Designing a nanobody against a type-4 uracil-DNA glycosylase

The target is a type-4 uracil-DNA glycosylase from Thermodesulfobacteriota, a member of an enzyme family that removes uracil from DNA. The binding site combines helical surface with the loop at the end of the chain shown.

Target sequence: MTLAEIGEEVVVCRACDLHKQRIYPVVGRGPEKVRLMIVGDWLSAGEEGGLPPGQLFGVEQDRMLARMLSAINLPVEEVFIGNVIKCAVPAIVQPQAVHVQSCVSYLRRQIVALAPEAILAMGMVAARVILEKSQPLSRLRGRFHDFEAAPGVRIPVLATYHPTYLLQNPEMKAATWADLQLLARQLGLIPQK

Starting nanobody: QVQLQESGGGLVQAGGSLRLSCAASGSISSDNVMTWYRQAPGKQREWVATMFAGGPAEYASSVEGRFTLSRDNAKNTVYLQMNSLKPEDTAVYYCNLRTFDDSYWGQGTQVTVSS

This is the structural model for those sequences.
């Protein structure tokens, strides 16, 4: 199944009750052939209730993500960016475990279709879903884990803090920077100006 | 704010050795990436070697086996040991420190390798 076919299913999805509050579907952004897949939790409207078009994690969160890619010299055309939850939701809506369970199959099928060299799971929701582990994010980050895409086929997964947490907790940037360096080495990236 | 100062450059005969130092003022955590670049007259700046947090180092193919990075965290200094120098290594050598948010450059140190 192609990314485009998965996206067509997402656009019309009614698998859980989030669609009743959905501002619009969020399939993800990137080419069909990438080195890295980046996964967040969901897109939430700001306090004003509106969303500029093209957002994946949020306005400031997407700016921080762009700085992260620049810092490790990873071109945006090598990256697919998406969320566990495929609905953009109002600020007062908090997706729950039942919504994640209903939506996660899209993410897993996207990972199989993309077959990236690595996955960066940003935040506890993405890390927990992809790794299927219950430990806190502070214990999951800082090393590679595996996602089994097929029997015997494993994709390296690195967990780190979500841009929303980093904006609110700048002291955690040092930990995420260490994680990004591990990712850069995994992908064979050399810092350049 | 971090300031970087390269030192240890000079004139050396082919086959000789030099050790460059990049000393940082301010806080250098072991979490930062330290990179050496070089630029010969009329040429583009060229990557030489990078030390990632925790100590792993990567080298350009033109210098691998001859150049070695090391770090002294107590002195906030990264070293580039350059052995078996060739005239082609003649350049101004710059160090760079990369943090999550910022990139800092030194002023450069001249290395000249005579034949």
């Amino acid at each position: 199944m192609t990314l485009a076919e998965i996206g067509e299913e997402v656009v019309v999805c009614r698998a859980c009750d989030l669609h009743k509050q959905r501002i619009y579907p969020v399939v993800g952004r990137g080419p069909e052939k990438v080195r890295l897949m980046i996964v967040g939790d969901w897109l939430s409207a700001g306090e004003e209730g509106g969303l500029p078009p093209g957002q994946l994690f949020g306005v400031e969160q997407d700016r921080m993500l762009a700085r992260m890619l620049s810092a490790i010299n990873l071109p945006v055309e090598e990256v697919f960016i998406g969320n566990v939850i495929k609905c953009a939701v109002p600020a007062i809506v908090q997706p729950q475990a039942v919504h994640v369970q209903s939506c996660v199959s899209y993410l897993r099928r996207q990972i199989v279709a993309l077959a990236p060299e690595a996955i960066l799971a940003m935040g506890m929701v993405a890390a927990r879903v992809i790794l299927e582990k219950s430990q806190p994010l502070s214990r999951l980050r800082g090393r590679f884990h595996d996602f089994e895409a097929a029997p015997g086929v494993r994709i390296p997964v690195l967990a780190t803090y979500h841009p929303t947490y980093l904006l609110q907790n700048p002291e955690m940037k040092a930990a995420t920077w260490a994680d990004l360096q591990l990712l850069a080495r995994q992908l064979g990236l050399i810092p350049q100006k | 704010q971090v300031q970087l100062q390269e030192s240890g450059g000079g004139l050396v005969q082919a086959g000789g050795s030099l050790r460059l130092s990049c000393a940082a003022s301010g806080s250098i955590s072991s979490d930062n990436v330290m990179t050496w670049y070089r630029q010969a007259p009329g040429k583009q700046r060229e990557w030489v070697a990078t030390m990632f947090a925790g100590g792993p180092a990567e080298y350009a193919s033109s210098v691998e086996g001859r150049f070695t990075l090391s770090r002294d965290n107590a002195k906030n200094t990264v070293y580039l040991q350059m052995n078996s120098l060739k005239p082609e290594d003649t350049a101004v050598y710059y160090c760079n420190l990369r943090t999550f948010d910022d990139s800092y450059w030194g002023q450069g140190t001249q290395v000249t390798v005579s034949s």

On the target, the helical part of the site includes Met64, Met68, Ala71, Leu166 and much of the stretch from Lys173 to Arg185, while the loop runs from Leu189 to Lys193. Numbering is sequential along each chain and follows no antibody scheme. All structures and changes in binding described here are computed, and none is measured. Each round alters the nanobody and compares the result with the baseline, the best design so far.

Round 1. What does F100Y do? In CDR3, Phe100 packs against the target's Met64, Met68, Lys173, Trp177 and Leu180. Prediction: The substitution is expected to reduce affinity sharply, and the baseline stays. The variant cannot be placed reliably on the target. Tyrosine adds only a hydroxyl, so this largely hydrophobic patch may lack room or a partner for a polar group.

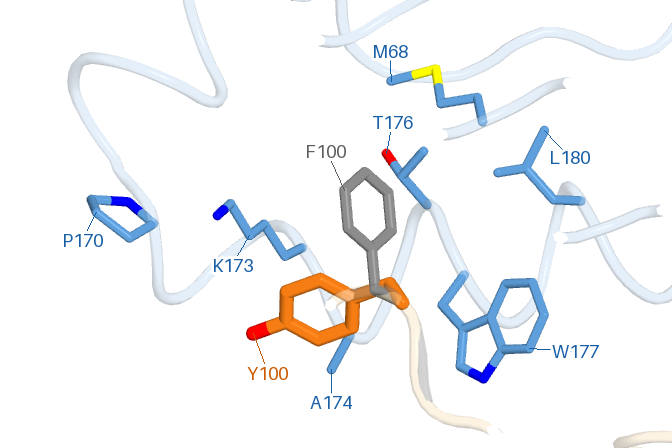
F100Y near the target's Met68, Lys173, Trp177 and Leu180, with the old side chain gray, the new one orange and target residues blue. The close-ups each come from a single predicted structure, whose polar contacts are dashed; the discussion ignores those that don't recur across predictions.

Round 2. How do V33T, R98K and T99S fare together? Val33 in CDR1 rests on the target's Trp177 and Gln181. In CDR3, Arg98 lies against the target's Ala71 and Trp177, and Thr99 grazes that tryptophan. Prediction: Binding is predicted to be severely impaired, so the set is dropped. No dependable pose emerges. These conservative changes may together weaken the packing around Trp177, but none can be singled out.

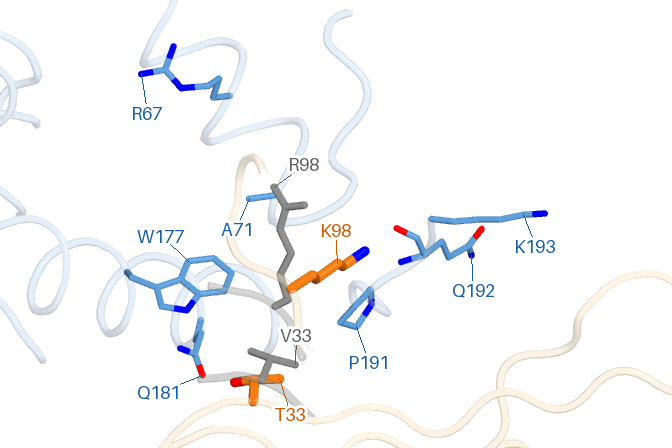
R98K and V33T with the target's Ala71, Trp177 and Gln181.

Round 3. What follows from P56I? Pro56 in CDR2 leans on the target's Arg185. Prediction: This change is expected to reduce affinity greatly and is not kept. The binding position becomes uncertain, leaving no contacts to explain the result.

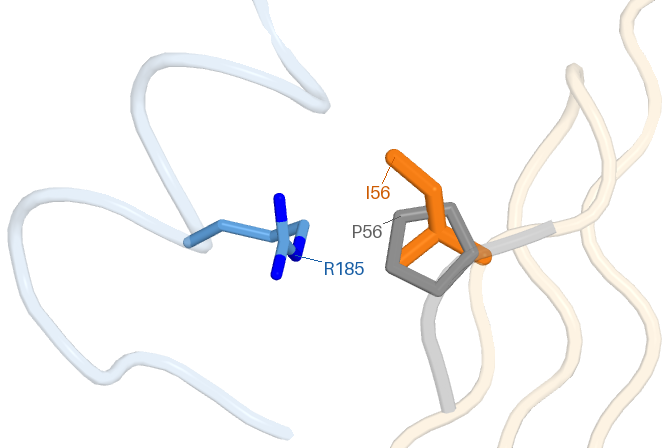
P56I beside the target's Arg185.

Round 4. What is the effect of V33M with T99N? Val33 touches the target's Trp177 and Gln181, while Thr99 only brushes Trp177. Prediction: The pair is predicted to improve binding greatly and becomes the baseline. Met33 keeps both contacts and also reaches the target's Pro191, whereas Asn99 stays marginal. Elsewhere, the nanobody's Asp31, Ala53 and Phe100 gain packing on the target's Ala174, Ala178 and Leu166, respectively. A long, flexible hydrophobic side chain bridging helix and loop is a plausible cause, although neither substitution is tested alone.

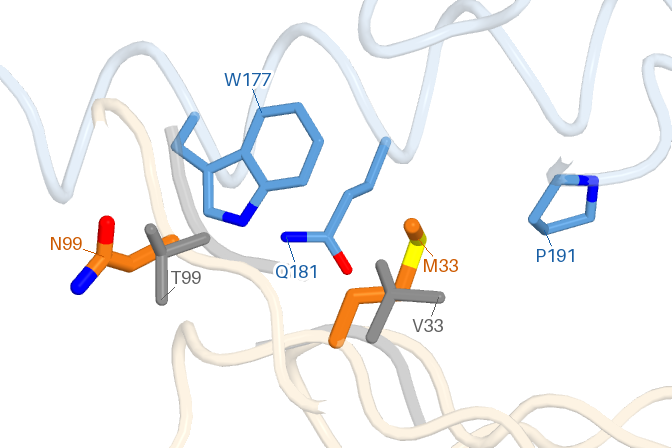
V33M and T99N with the target's Trp177, Gln181 and Pro191.

Round 5. How does the design respond to F100D? Phe100 now sits among the target's Met64, Met68, Leu166, Lys173, Thr176 and Trp177. Prediction: A steep reduction in affinity is expected, and Phe100 remains. The variant has no trustworthy pose. Aspartate probably fills too little of the patch and brings a charge that is costly to bury, even with a lysine nearby.

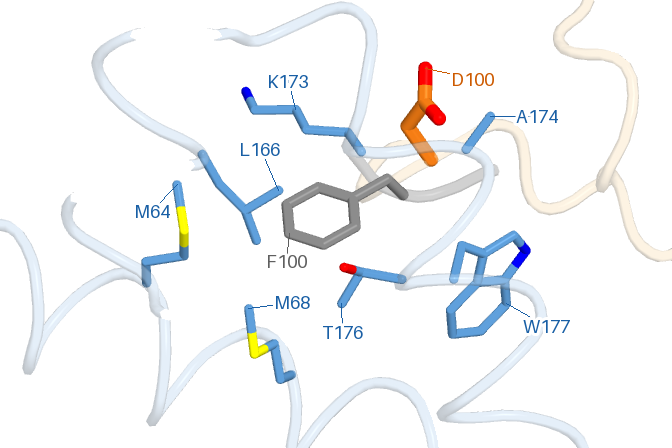
F100D among the target's Met64, Met68, Leu166, Lys173 and Trp177.

Round 6. What comes of T50Y, N99F and F100L? Thr50 in CDR2 contacts the target's Pro191, Asn99 skims Trp177, and Phe100 occupies the patch beside that tryptophan. Prediction: The combination is predicted to impair binding severely and is discarded. Its placement is unresolved. Two new aromatic rings could crowd the interface while a third is taken away, but these effects cannot be separated here.

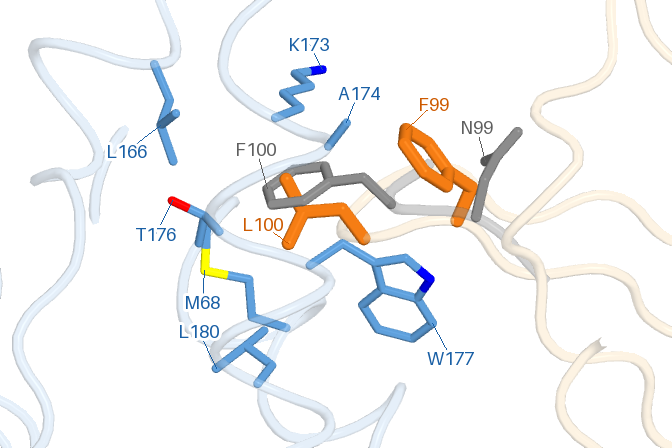
F100L and N99F near the target's Met68, Lys173 and Trp177.

Round 7. What does F52P do? Phe52 in CDR2 spans the target's Gln181, Arg185 and Pro191. Prediction: Affinity is expected to be much reduced, so the baseline holds. Pro52 hardly meets Gln181 or Arg185 and misses Pro191. The nanobody's Ala53 also leaves the target's Ala178, though its Asp31 gains packing on Trp177. Proline probably cannot replace the broad ring, and it may distort CDR2.

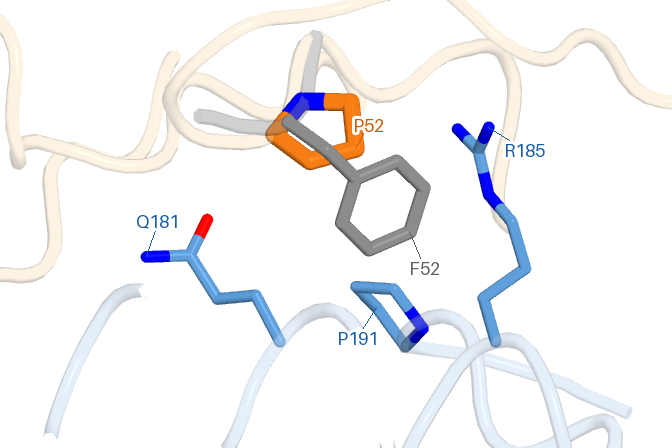
F52P with the target's Gln181, Arg185 and Pro191.

Round 8. How does F100L fare alone? Phe100 contacts the target's Met64, Met68, Leu166, Lys173, Thr176 and Trp177. Prediction: Leucine is predicted to impair binding and is not adopted. It retains Met68, Lys173 and Trp177 but loses the rest, and packing on the target's Pro191 passes from the nanobody's Thr50 to its Tyr37. Hydrophobicity alone seems insufficient, as the ring covers more of the patch. The loss is milder than in round 6, suggesting that the other substitutions there added to it.

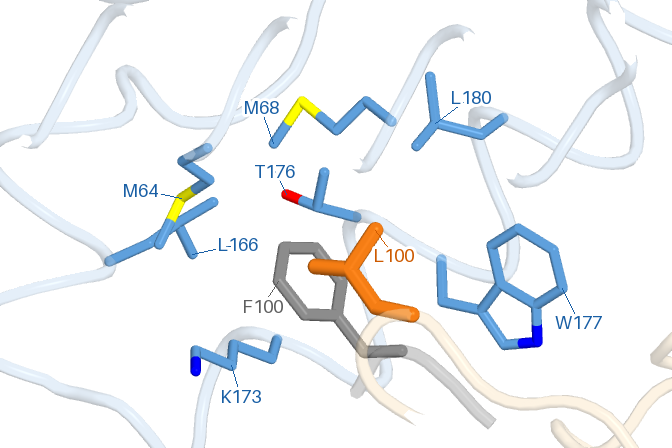
F100L among the target's Met64, Met68, Leu166, Lys173 and Trp177.

Round 9. What is the effect of P56D? Pro56 rests against the target's Arg185. Prediction: Affinity is expected to stay about the same, and the baseline is retained. Asp56 packs on Arg185 and forms a salt bridge with it, while the nanobody's Glu58 also gains packing there. Water competes for exposed charges, which may be why the new pair brings no clear benefit.

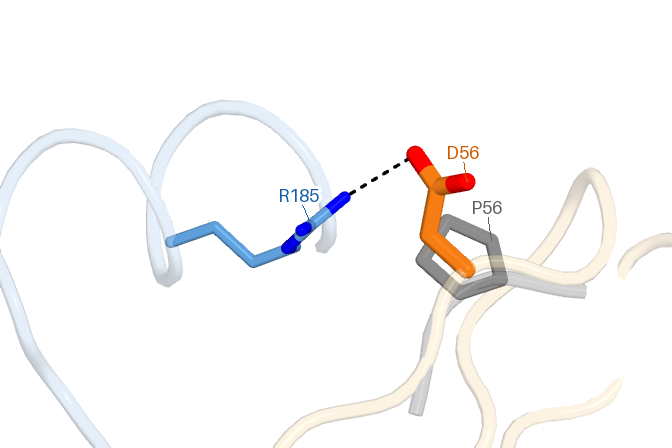
P56D beside the target's Arg185.

Round 10. What follows from P56V, E58V and D101E? In CDR2, Pro56 packs on the target's Arg185 and Glu58 forms a salt bridge with it. Asp101 in CDR3 touches and pairs with the target's Lys173. Prediction: Binding is predicted to be essentially unchanged, and none is carried forward. Val56 keeps the packing, Val58 has no lasting contact, and the longer Glu101 pairs with the target's Arg67 as well as Lys173. The nanobody's Asn99 replaces Arg98 in packing on Trp177, its Tyr37 loses a hydrogen bond to the Pro191 backbone, and its Phe100 leaves Leu166. Gains and losses may cancel.

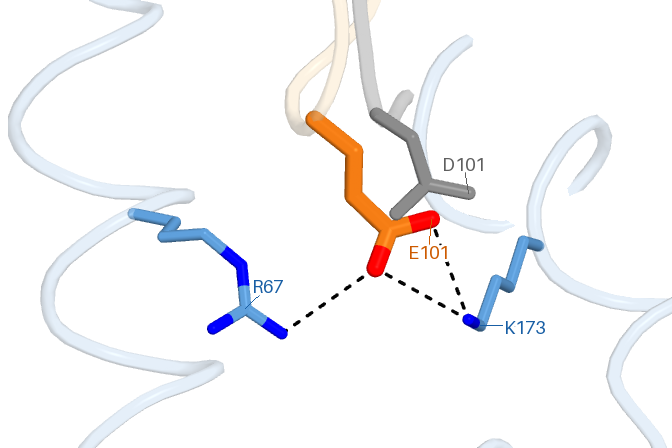
D101E with the target's Arg67 and Lys173.

Round 11. How does the design respond to E58K? Glu58 makes a salt bridge with the target's Arg185. Prediction: The charge reversal is expected to enhance affinity, and it joins the baseline. Lys58 packs on the target's Ile190 instead. The nanobody's Gly55 gains a backbone hydrogen bond to Arg185 and its Asp31 packs on Trp177, while its Tyr37 loses the bond to Pro191. Lysine's long hydrocarbon stem may suit Ile190, and the salt bridge appears dispensable.

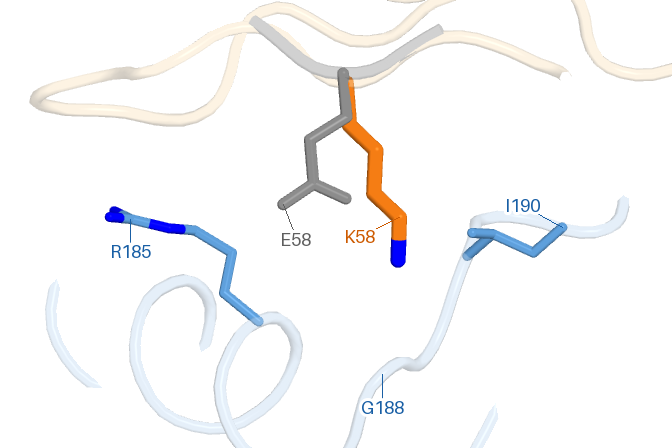
E58K near the target's Arg185, Gly188 and Ile190.

Round 12. What comes of D31S, N32D and P56I? In CDR1, Asp31 packs on the target's Ala174 and Trp177 and makes backbone hydrogen bonds to Trp177 and Gln181. Asn32 has no stable contact, and Pro56 now only grazes the target's Arg185. Prediction: Together they are predicted to improve binding, giving a new baseline. Ser31 keeps both bonds and the Ala174 contact, Asp32 brushes Trp177, and Ile56 packs on Arg185, although Gly55 loses its bond there. No single substitution can take the credit. P56I alone fares badly in round 3, so its effect probably depends on the surrounding sequence.

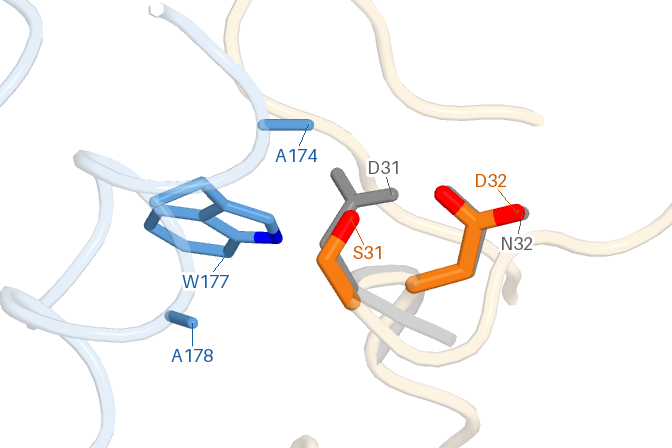
D31S and N32D near the target's Ala174, Trp177 and Ala178.

Round 13. How do D32G, I56R and F100Y fare together? Asp32 lightly touches the target's Trp177, Ile56 lies on its Arg185, and Phe100 fills the patch by its Met64 and Met68. Prediction: They are expected to reduce affinity drastically and are set aside. No convincing pose is found. Round 1 suggests that Tyr100 could be enough to cause this, though placing Arg56 beside another arginine may contribute.

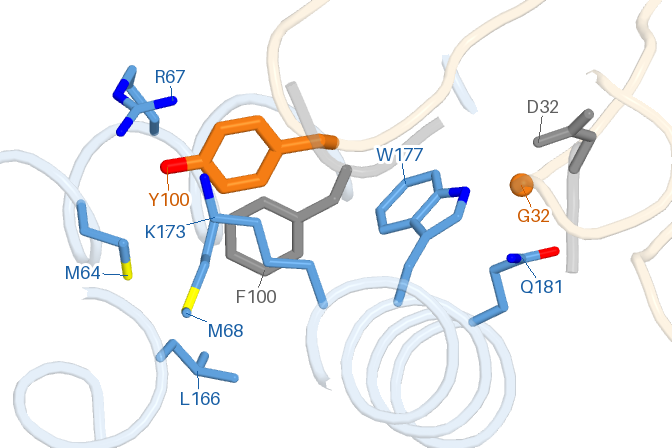
F100Y and D32G with the target's Met64, Met68, Lys173 and Trp177.

Round 14. What does A53R do? Ala53 in CDR2 packs on the target's Ala178 and makes a backbone hydrogen bond to Gln181. Prediction: A large impairment of binding is predicted, so alanine stays. Arg53 preserves both interactions, and only the nanobody's Ser31 loses its packing on Ala174. The contacts do little to explain so large a drop, but a bulky, charged side chain may fit poorly this close to the helix.

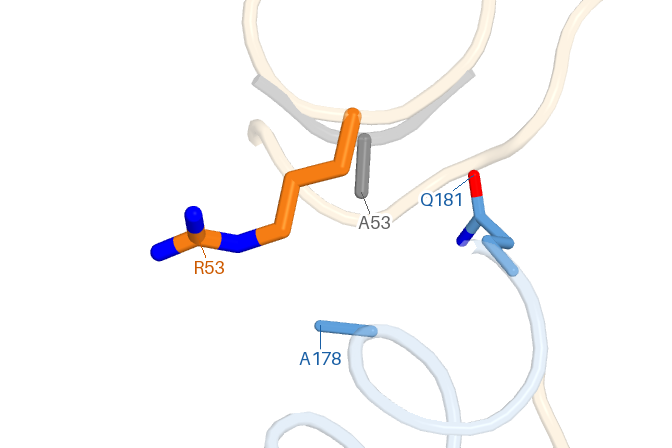
A53R beside the target's Ala178 and Gln181.

Round 15. What is the effect of M33T, R98G and N99T? Met33 contacts the target's Trp177, Gln181 and Pro191. Arg98 packs on its Ala71 and Trp177, with a backbone hydrogen bond to the latter, while Asn99 skims Trp177. Prediction: The set is expected to reduce affinity substantially and is not kept. Thr33 falls short of Pro191, and Gly98 retains only the backbone bond. New contacts appear, including a backbone hydrogen bond from Thr99 to the target's Lys193 and packing of Phe52 on the target's loop. They apparently cannot offset the loss of two long side chains, whose separate shares are unknown.

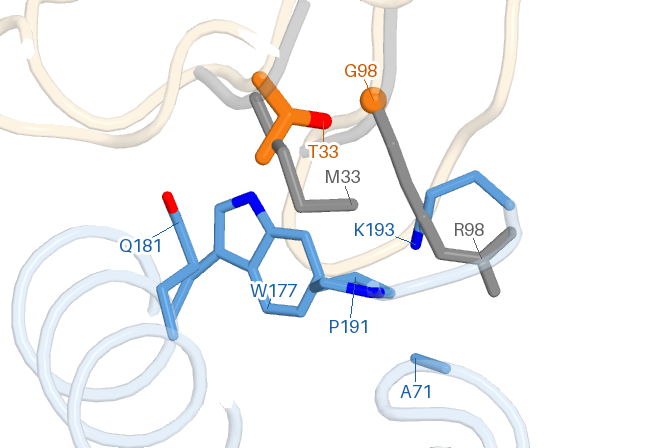
M33T and R98G with the target's Ala71, Trp177, Gln181 and Pro191.

Round 16. What follows from F100H? Phe100 packs on the target's Met64, Met68, Leu166, Lys173, Thr176 and Trp177. Prediction: Histidine is predicted to impair binding severely, leaving the baseline in place. The variant lacks a reliable pose. Its smaller, polar ring probably suits this patch poorly, in line with the other replacements here.

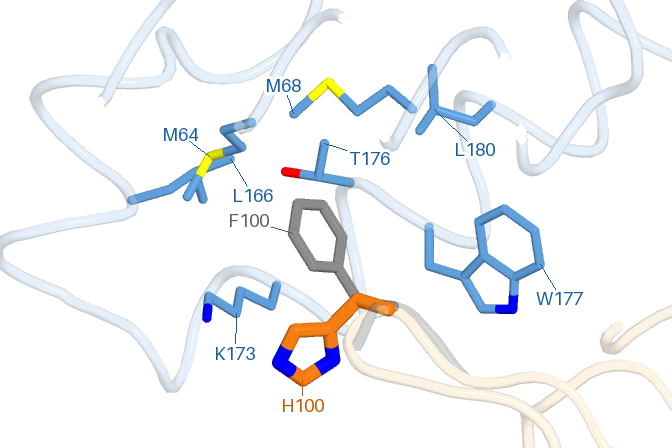
F100H among the target's Met64, Met68, Leu166, Lys173 and Trp177.

The best design overall is the baseline from round 12, carrying D31S, N32D, V33M, P56I, E58K and T99N. It is predicted to bind far better than the starting nanobody, and its interface is modelled with confidence.

Final nanobody: QVQLQESGGGLVQAGGSLRLSCAASGSISSSDMMTWYRQAPGKQREWVATMFAGGIAKYASSVEGRFTLSRDNAKNTVYLQMNSLKPEDTAVYYCNLRNFDDSYWGQGTQVTVSS

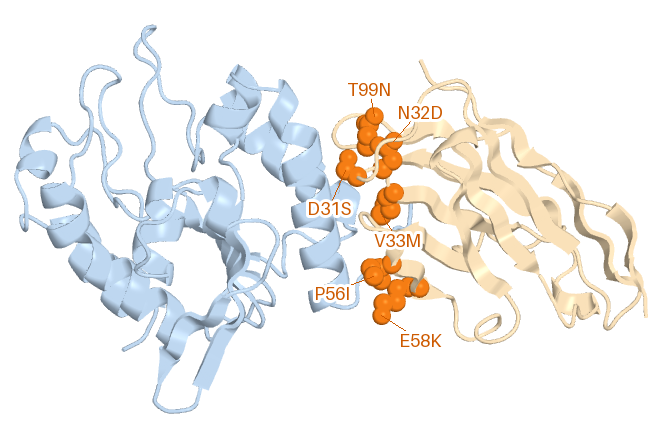
The final complex, with the target pale blue, the nanobody pale orange and side chains that differ from the start as orange spheres.

The predictions favor a binder that packs around the target's Trp177 and extends to its terminal loop. The clearest preference is phenylalanine at nanobody position 100, covering the patch around the target's Met64, Met68 and Leu166. They also favor a broad ring at 52 against the target's Gln181 and Arg185, and alanine at 53 against Ala178. On evidence from combined substitutions, they favor methionine at 33, reaching the target's Pro191, and arginine at 98, lying on Ala71 and Trp177. Backbone hydrogen bonds from positions 31, 53 and 98 hold Trp177 and Gln181, Asp101 pairs with Lys173, and the nanobody's Tyr37, Trp47, Thr50 and Trp105 meet the loop.

At the edge, lysine is favored over glutamate at 58, although its contact with the target's Ile190 does not persist in the final model. Position 56 depends on context, and added salt bridges bring no clear predicted gain. The predictions argue against polar or smaller residues at 100, proline at 52, arginine at 53, and shortening the side chains at 33 and 98 together.